The target was the regulatory protein RecX, of which the sequence shown may be one domain.

Target sequence: MSSTSSQAPEPTFSRVLDRAMRILSQRDHSREELKRKLQLNNQRAAWLQQQESQPIPEALLEKVLDWCQENGWLNDQRFTERFIQSRARKGYGPQRVRMELQQKGIDRDEINQALFDSEVDWSQCAAEVAKRKFGEPLPQSWAEKSKVQRFLMSKGFMMEDIQAIFRNIDD

Starting minibinder, 68 residues: SIMAEIDEELRILVRMARRAGEDPYNIERFFEYLRSRVEAARGDPEGLARVRALFESYVADQKARLSQ

Modelled complex:
Amino acid sequence: MSSTSSQAPEPTFSRVLDRAMRILSQRDHSREELKRKLQLNNQRAAWLQQQESQPIPEALLEKVLDWCQENGWLNDQRFTERFIQSRARKGYGPQRVRMELQQKGIDRDEINQALFDSEVDWSQCAAEVAKRKFGEPLPQSWAEKSKVQRFLMSKGFMMEDIQAIFRNIDD
Amino acid sequence: SIMAEIDEELRILVRMARRAGEDPYNIERFFEYLRSRVEAARGDPEGLARVRALFESYVADQKARLSQ
């Protein structure tokens, strides 16, 4: 009689769901971010046991993600709205936010709508970030304005929002 | 019983979260999930062991996070 070898536990719905729920209990995630974390955690577990990683079957992964979404644990619109507010408070501009949300699987039209709906005043955000870095009043010389502009571009602000900072103050 | 342990740890974590100014909603939702997992694992010692490991790990992580 051919024996069935005892195998390491295969990914099952309940095991993948347990991992997903633990991840989500820490903070909100996009659907794509959670999907990637589940696959990464699976690979890491195999690596720590010196085993080859076996990917979680795509159908199983989608079933778990669908369950989380249907039960309110995943909501890409909610995630996107909260993410925009958080990044703005941390001094990042809309170009950086857009790039990060794209990497988290939020589609372009949803990102654009969420940025519009957020009503964040990006020029005001840029001014606050610049004042923290360069002091008040902001520099007026051409050379120093260029330094401010480069810094704010590096934080993801749009040029029109940066230029608006200098229109609100006498040159 | 594991359910009694779950109930006690939930009370502790909710109190800790409120003291830290945090809405305990995600903690409470996770414990609802834990209870459902315990019920699903009745008569399955391996399943119950996995649920216990999940429970203990979560509680340890939350206590560490909330005590800072």

All structures and outcomes described here were computed by models, and no experiment has yet tested any of them.

### Variant 1: L54→W

The first variant replaced L54, on helix 3 of the binder, with tryptophan in the starting design, which served as the first template. The change was predicted to impair binding. In the template, L54 packed against D18 on a target helix. The model did not settle on a reliable placement for W54, so its new contacts cannot be read. Tryptophan is much larger than leucine, and a likely reason is that the space beside D18 did not readily admit it. The template stayed as it was.

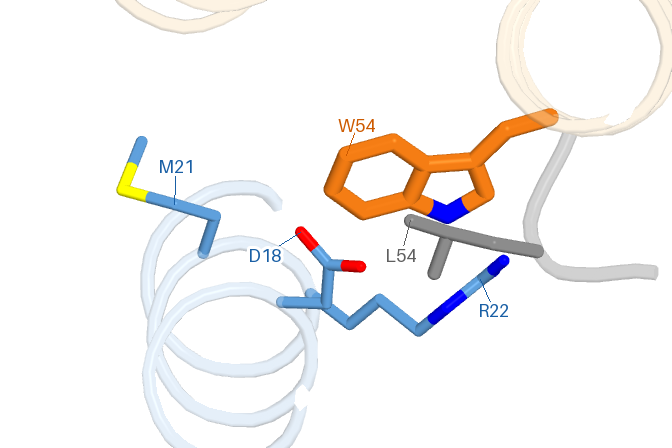
Close-up of L54→W, with the old side chain in gray, the new one in orange and target residues D18, M21 and R22 in blue. Here and below, any dashes link polar atoms that lie close in one sampled model; some don't hold up in repeat predictions, and the text doesn't count them.

### Variant 2: Y33→D

This variant changed Y33, on helix 2 of the binder, to aspartate. It was far less likely to bind, by the model. Y33 had sat among the target's L17, D18, M21 and W67, and had hydrogen-bonded to both the side chain and the backbone of D18. No dependable position was found for D33. Aspartate is small and negatively charged, so it could neither fill the space of an aromatic ring nor sit comfortably beside the like-charged D18, which probably accounts for much of the loss. The change was not kept.

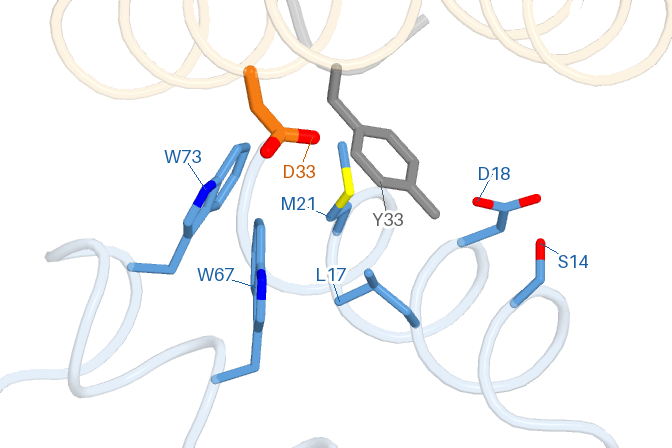
Close-up of Y33→D with target residues S14, L17, D18, M21, W67 and W73.

### Variant 3: N26→H

Here N26, near the start of helix 2 of the binder, became histidine. Computed binding went up, and the variant became the new template. N26 had made only marginal contact with the target's S25 and W73. H26 lay against S25, Q26 and R27, where a target helix gives way to a loop. The larger, aromatic side chain probably helped by covering target surface that asparagine had left mostly open.

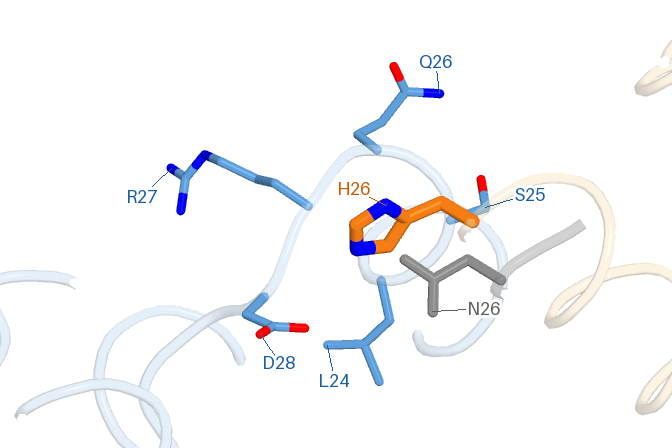
Close-up of N26→H with target residues L24, S25, Q26, R27 and D28.

### Variant 4: Y33→D with Y58→F

Two changes were made together in the new template: Y33→D on helix 2 and Y58→F on helix 3 of the binder. The pair was expected to hurt binding badly. Y33 had again packed on the target's L17, D18, M21 and W67 with a hydrogen bond to D18, while Y58 had rested on S25. Neither new side chain was placed with confidence. The result cannot be divided between the two changes on this evidence alone, though Y33→D had already been severely damaging by itself in the earlier template. H26 was kept, and both tyrosines remained.

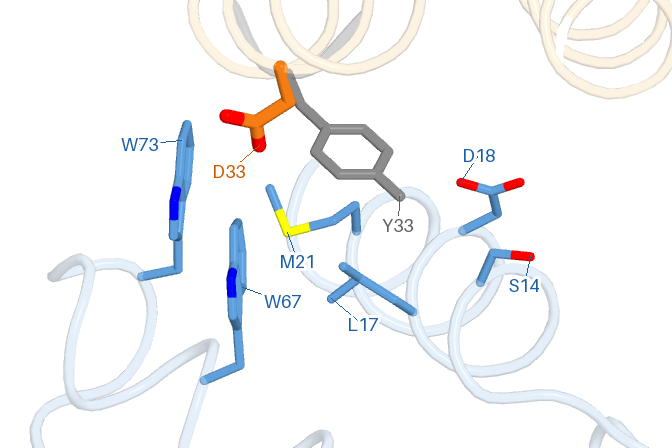
Close-up of Y33→D, laid onto the earlier design's pose, with target residues S14, L17, D18, M21, W67 and W73.

### Variant 5: Y33→K

Lysine was next placed at position 33 of the binder. Binding was again predicted to be much impaired. The opposite charge to aspartate might have been expected to suit the target's D18, yet K33 had no trustworthy pose. Aspartate and lysine share the lack of an aromatic ring, so the likelier problem is the loss of the tyrosine's broad packing against L17, M21 and W67, which charge alone did not replace. Y33 was retained.

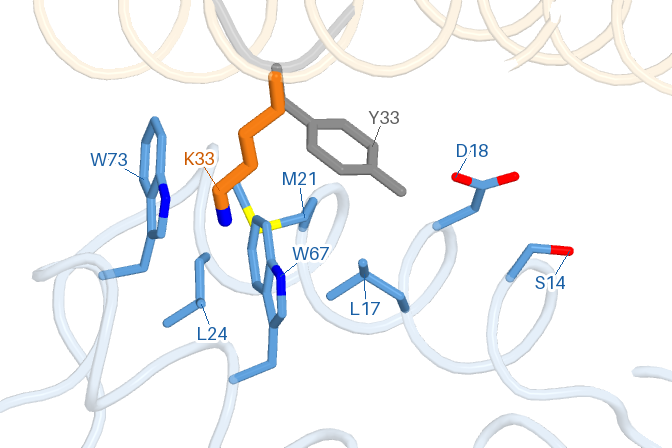
Close-up of Y33→K, laid onto the earlier design's pose, with target residues S14, L17, D18, M21, L24, W67 and W73.

### Variant 6: R50→L

This variant exchanged R50, on helix 3 of the binder, for leucine. Computed binding went down. R50 had stood close to the target's R15, a pairing of like charges that looks unfavorable on paper, and L50 made no lasting contact with the target. Removing the apparent repulsion should, if anything, have helped, so the contacts do not explain the result. The template kept its arginine.

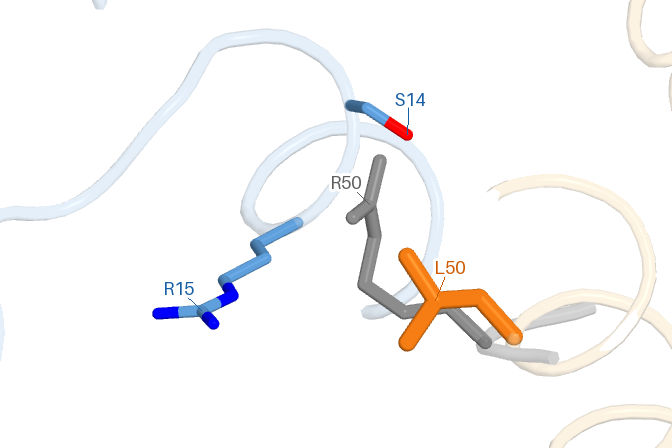
Close-up of R50→L with target residues S14 and R15.

### Variant 7: F30→Y

The change at F30, on helix 2 of the binder, added a single hydroxyl group to the ring. The variant was much more likely to bind, by the model, and replaced the template. Y30 packed on the same three target residues as F30 had: M21, R22 and S25. Elsewhere, the binder's R50 now packed on R15 and formed a salt bridge with D18. The added polarity may suit a surface that includes R22 and S25, but no new hydrogen bond from Y30 was seen, and how the change relates to the shift at R50 remains open.

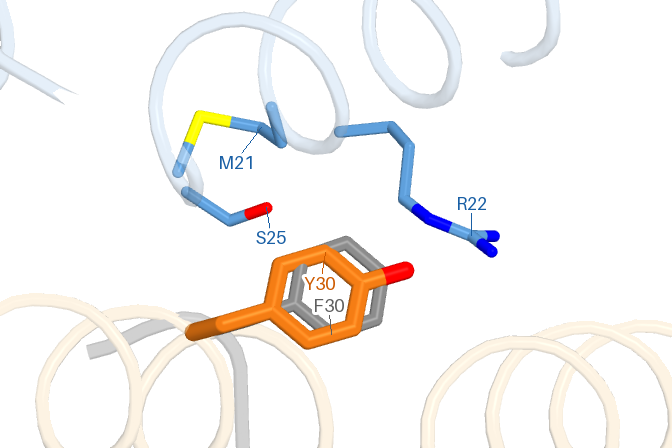
Close-up of F30→Y with target residues M21, R22 and S25.

### Variant 8: S57→R with Y58→F

Two neighboring residues on helix 3 of the binder were changed at once, S57 to arginine and Y58 to phenylalanine. Predicted binding was essentially unchanged. S57 had hydrogen-bonded to the target's R22, whereas R57 brought a second positive charge close to it. F58 kept the packing of Y58 on R22 and S25. The contacts at position 57 would suggest a penalty, but none appeared for the pair. The template was left alone.

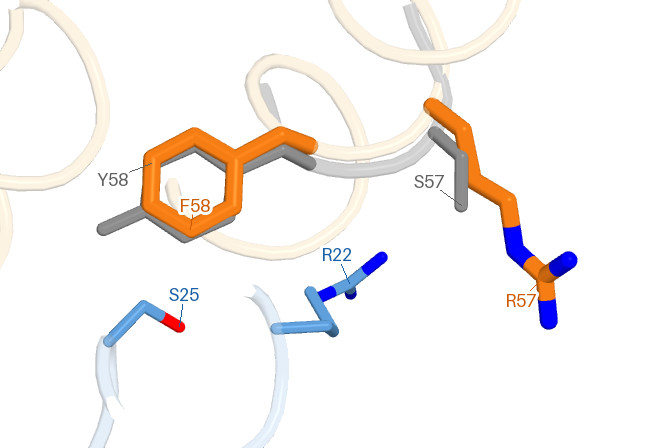
Close-up of S57→R and Y58→F with target residues R22 and S25.

### Variant 9: Y25→E with R29→N

This variant combined Y25→E and R29→N, both on helix 2 of the binder. Together they were predicted to improve binding, and both were carried forward. Y25 had only grazed the target's D28 and R82, while E25 formed a salt bridge with R82. R29 had packed on W73 and hydrogen-bonded to the backbone of G72; N29 kept the packing but not the hydrogen bond. Y33 also lost its contact with W73. The new pairing of opposite charges is a plausible source of the gain, but the two changes were never separated.

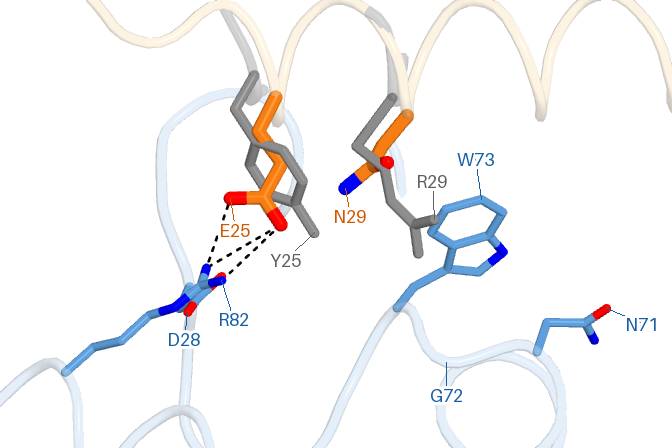
Close-up of Y25→E and R29→N with target residues D28, N71, G72, W73 and R82.

### Variant 10: Y30→F

Position 30 of the binder was returned to phenylalanine in the updated template. The change was expected to hurt. F30 still packed on the target's M21, R22 and S25, but the salt bridge from R50 to D18 disappeared, as did the packing of Y58 on R22. Since the direct contacts were the same for both rings, the tyrosine's hydroxyl seems to matter through its polarity or through its effect on neighboring residues. Y30 stayed.

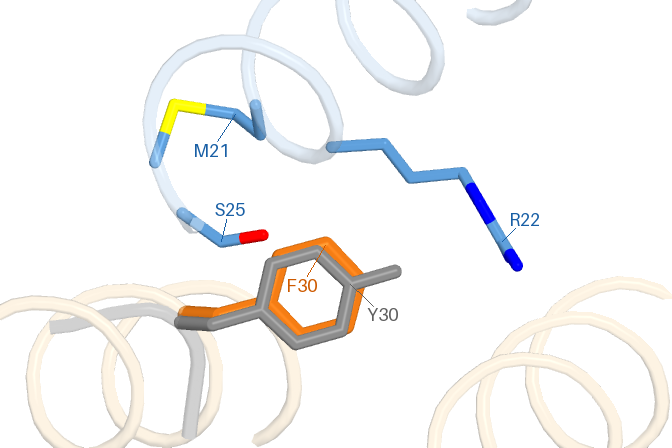
Close-up of Y30→F with target residues M21, R22 and S25.

### Variant 11: S57→V with Y58→M

The two neighbors on helix 3 were changed again, this time S57 to valine and Y58 to methionine. Computed binding went down sharply. V57 could not replace the hydrogen bond of S57 to the target's R22 and scarcely met that residue, while M58 kept contact with S25 but not R22. Farther off, H26 lost its hydrogen bonds to D28, and E32 its packing on W73. The loss of the aromatic ring at position 58 may have contributed, though this pair cannot show how much. The template did not change.

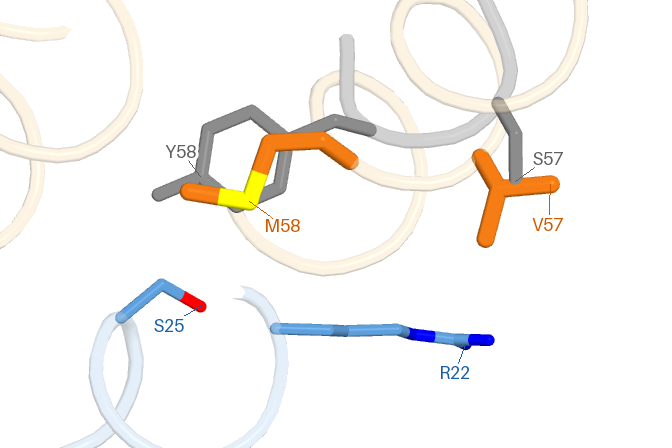
Close-up of S57→V and Y58→M with target residues R22 and S25.

### Variant 12: Y58→F

Phenylalanine was then tested alone at position 58 of the binder. The model saw no real difference in binding. F58 packed on the target's R22 and S25 just as Y58 had. The aromatic ring, rather than the hydroxyl, therefore appears to be what counts here, in contrast to position 30. With no gain to carry forward, Y58 remained in the template.

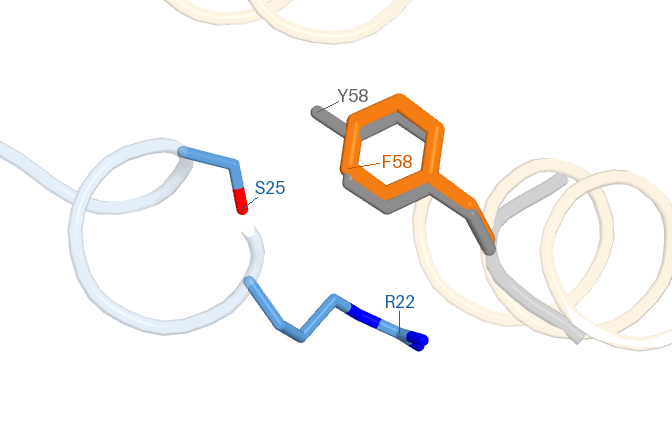
Close-up of Y58→F with target residues R22 and S25.

### Variant 13: H26→N

This variant put asparagine back at position 26 of the binder. It was less likely to bind, by the model. In the template, H26 had packed on the target's S25 and R27 and hydrogen-bonded to both the side chain and the backbone of D28. N26 retained only the packing on S25. The smaller side chain probably reached too little of the loop to make up for those contacts. Histidine was kept.

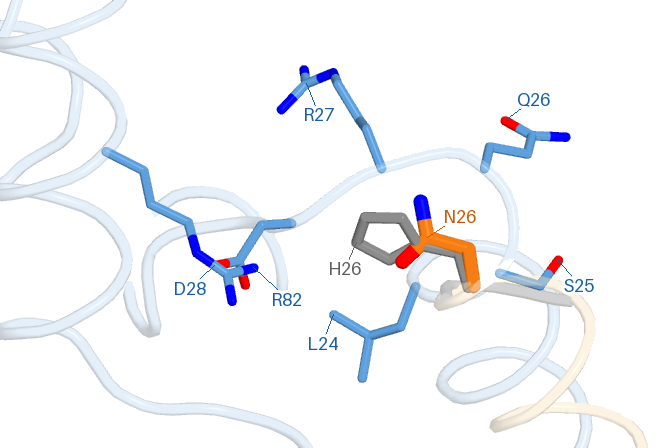
Close-up of H26→N with target residues L24, S25, Q26, R27, D28 and R82.

### Variant 14: L54→W

Tryptophan was tried once more at position 54 of the binder, now in the improved template. Binding was predicted to be greatly impaired. This time W54 had a readable pose and touched R22 as well as D18, more of the target than L54 had reached. However, the salt bridge between the binder's R50 and D18 was lost. The bulk of the tryptophan may have disturbed that charged pair, so that added contact came at a net cost. L54 was retained.

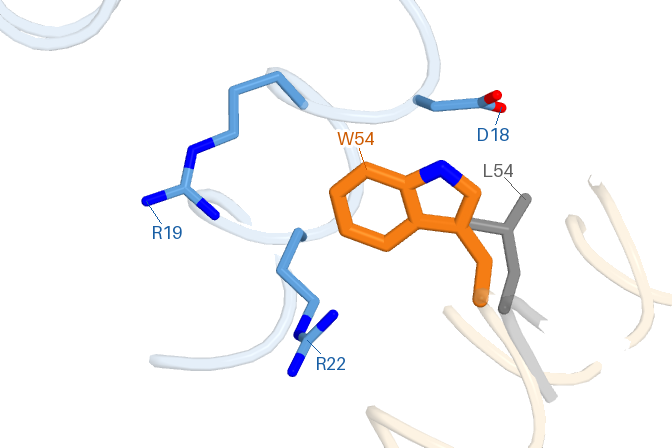
Close-up of L54→W with target residues D18, R19 and R22.

### Variant 15: E32→V

In this variant E32, on helix 2 of the binder, became valine. Computed binding stayed about level. Both side chains packed on the target's W73, a loop residue. The negative charge of glutamate was apparently not needed for that contact, and a shorter, nonpolar side chain served equally well. The template kept E32.

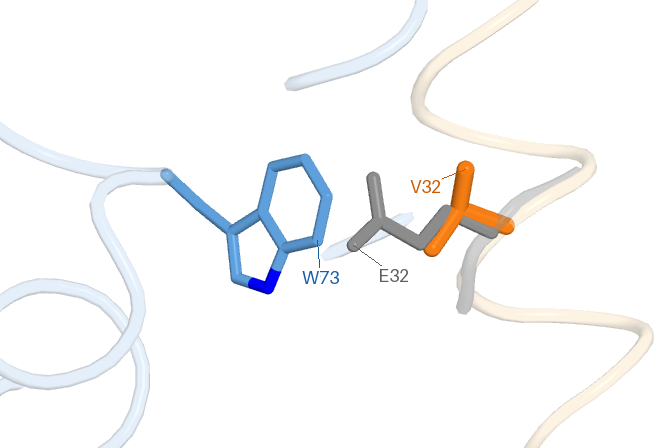
Close-up of E32→V with target residue W73.

### Variant 16: Y58→T

Threonine replaced Y58 on helix 3 of the binder. The change was expected to hurt binding severely. T58 made only slight contact with the target's R22 and S25, on which the tyrosine had packed. Q62 gained a hydrogen bond to S25, but H26 lost the one to the side chain of D28. Threonine carries a hydroxyl but no ring, and phenylalanine the reverse; since only phenylalanine was tolerated, the loss of aromatic bulk is the likeliest cause. Y58 stayed in place.

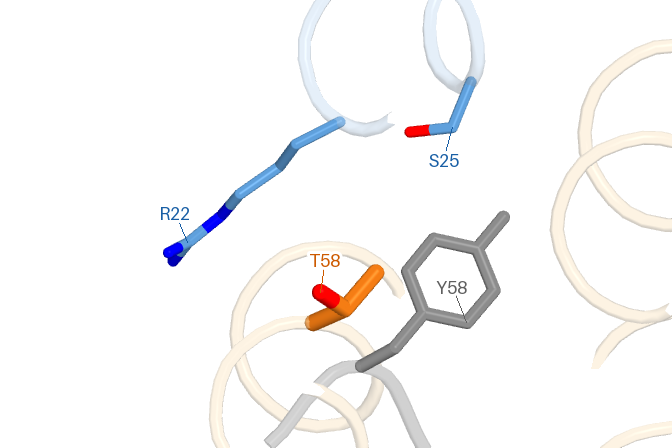
Close-up of Y58→T with target residues R22 and S25.

### Variant 17: D61→A

The change at D61, on helix 3 of the binder, removed a charged side chain. Predicted binding hardly moved. D61 had formed a salt bridge with the target's R22, and A61 had almost no contact with it. The charged pair thus seems to have added little overall, perhaps because the gain from pairing was offset by the cost of drawing both groups away from water. The template was not altered.

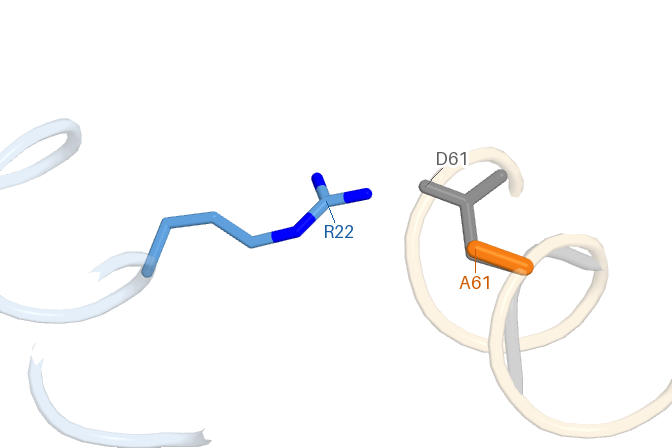
Close-up of D61→A with target residue R22.

### Variant 18: E32→M

The last variant placed methionine at position 32 of the binder. It was predicted to bind about as well as the template. M32 packed on the target's W73, as glutamate and valine had. Across these three side chains, neither charge nor length made a clear difference, so the site appears tolerant. E32 was kept.

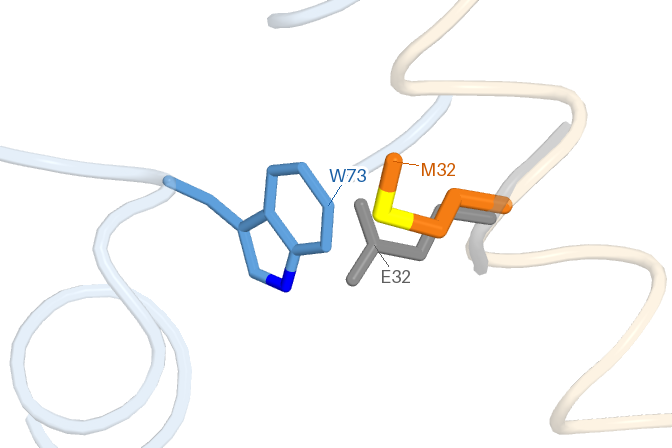
Close-up of E32→M with target residue W73.

### The final design

The best design was therefore the template set by variant 9, which carried Y25→E, N26→H, R29→N and F30→Y. It was predicted to bind far better than the starting design, with a confidently modelled interface.

Final design: SIMAEIDEELRILVRMARRAGEDPEHIENYFEYLRSRVEAARGDPEGLARVRALFESYVADQKARLSQ

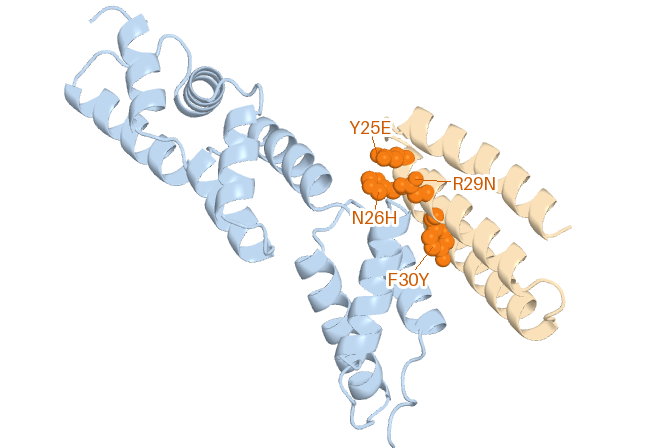
The whole final complex, with the target in pale blue, the binder in pale orange and the side chains that differ from the start shown as orange spheres.

### What this target wants from a binder

The predictions favor a binder that sets aromatic side chains against the target helix running from S14 to S25 and reaches the nearby loops with polar ones. Position 33 called for tyrosine, packed among L17, D18, M21 and W67; neither acidic nor basic replacements were tolerated. Position 30 also favored tyrosine, and there the hydroxyl mattered. Position 58 needed an aromatic ring against R22 and S25, but tyrosine and phenylalanine served equally well.

At position 26, histidine was favored over asparagine for its reach to S25, R27 and D28. Glutamate at position 25 offered a salt bridge to R82, although its benefit was seen only together with R29→N. At position 54, leucine beside D18 was preferred, and tryptophan was best avoided. Arginine was favored over leucine at position 50, for reasons the contacts left partly unclear. R37 also paired with D18, but it was never varied, so its importance is unknown.

Other positions were more forgiving. Position 32 accepted glutamate, valine or methionine against W73, and D61 could lose its charge at no predicted cost. Position 57 tolerated arginine alongside Y58→F, while the harm seen with valine came together with Y58→M and cannot be assigned to it. The broader lesson is that a visible contact is not always a valuable one: the salt bridge of D61 appeared dispensable, whereas the single hydroxyl of Y30, with no hydrogen bond to show for it, did not.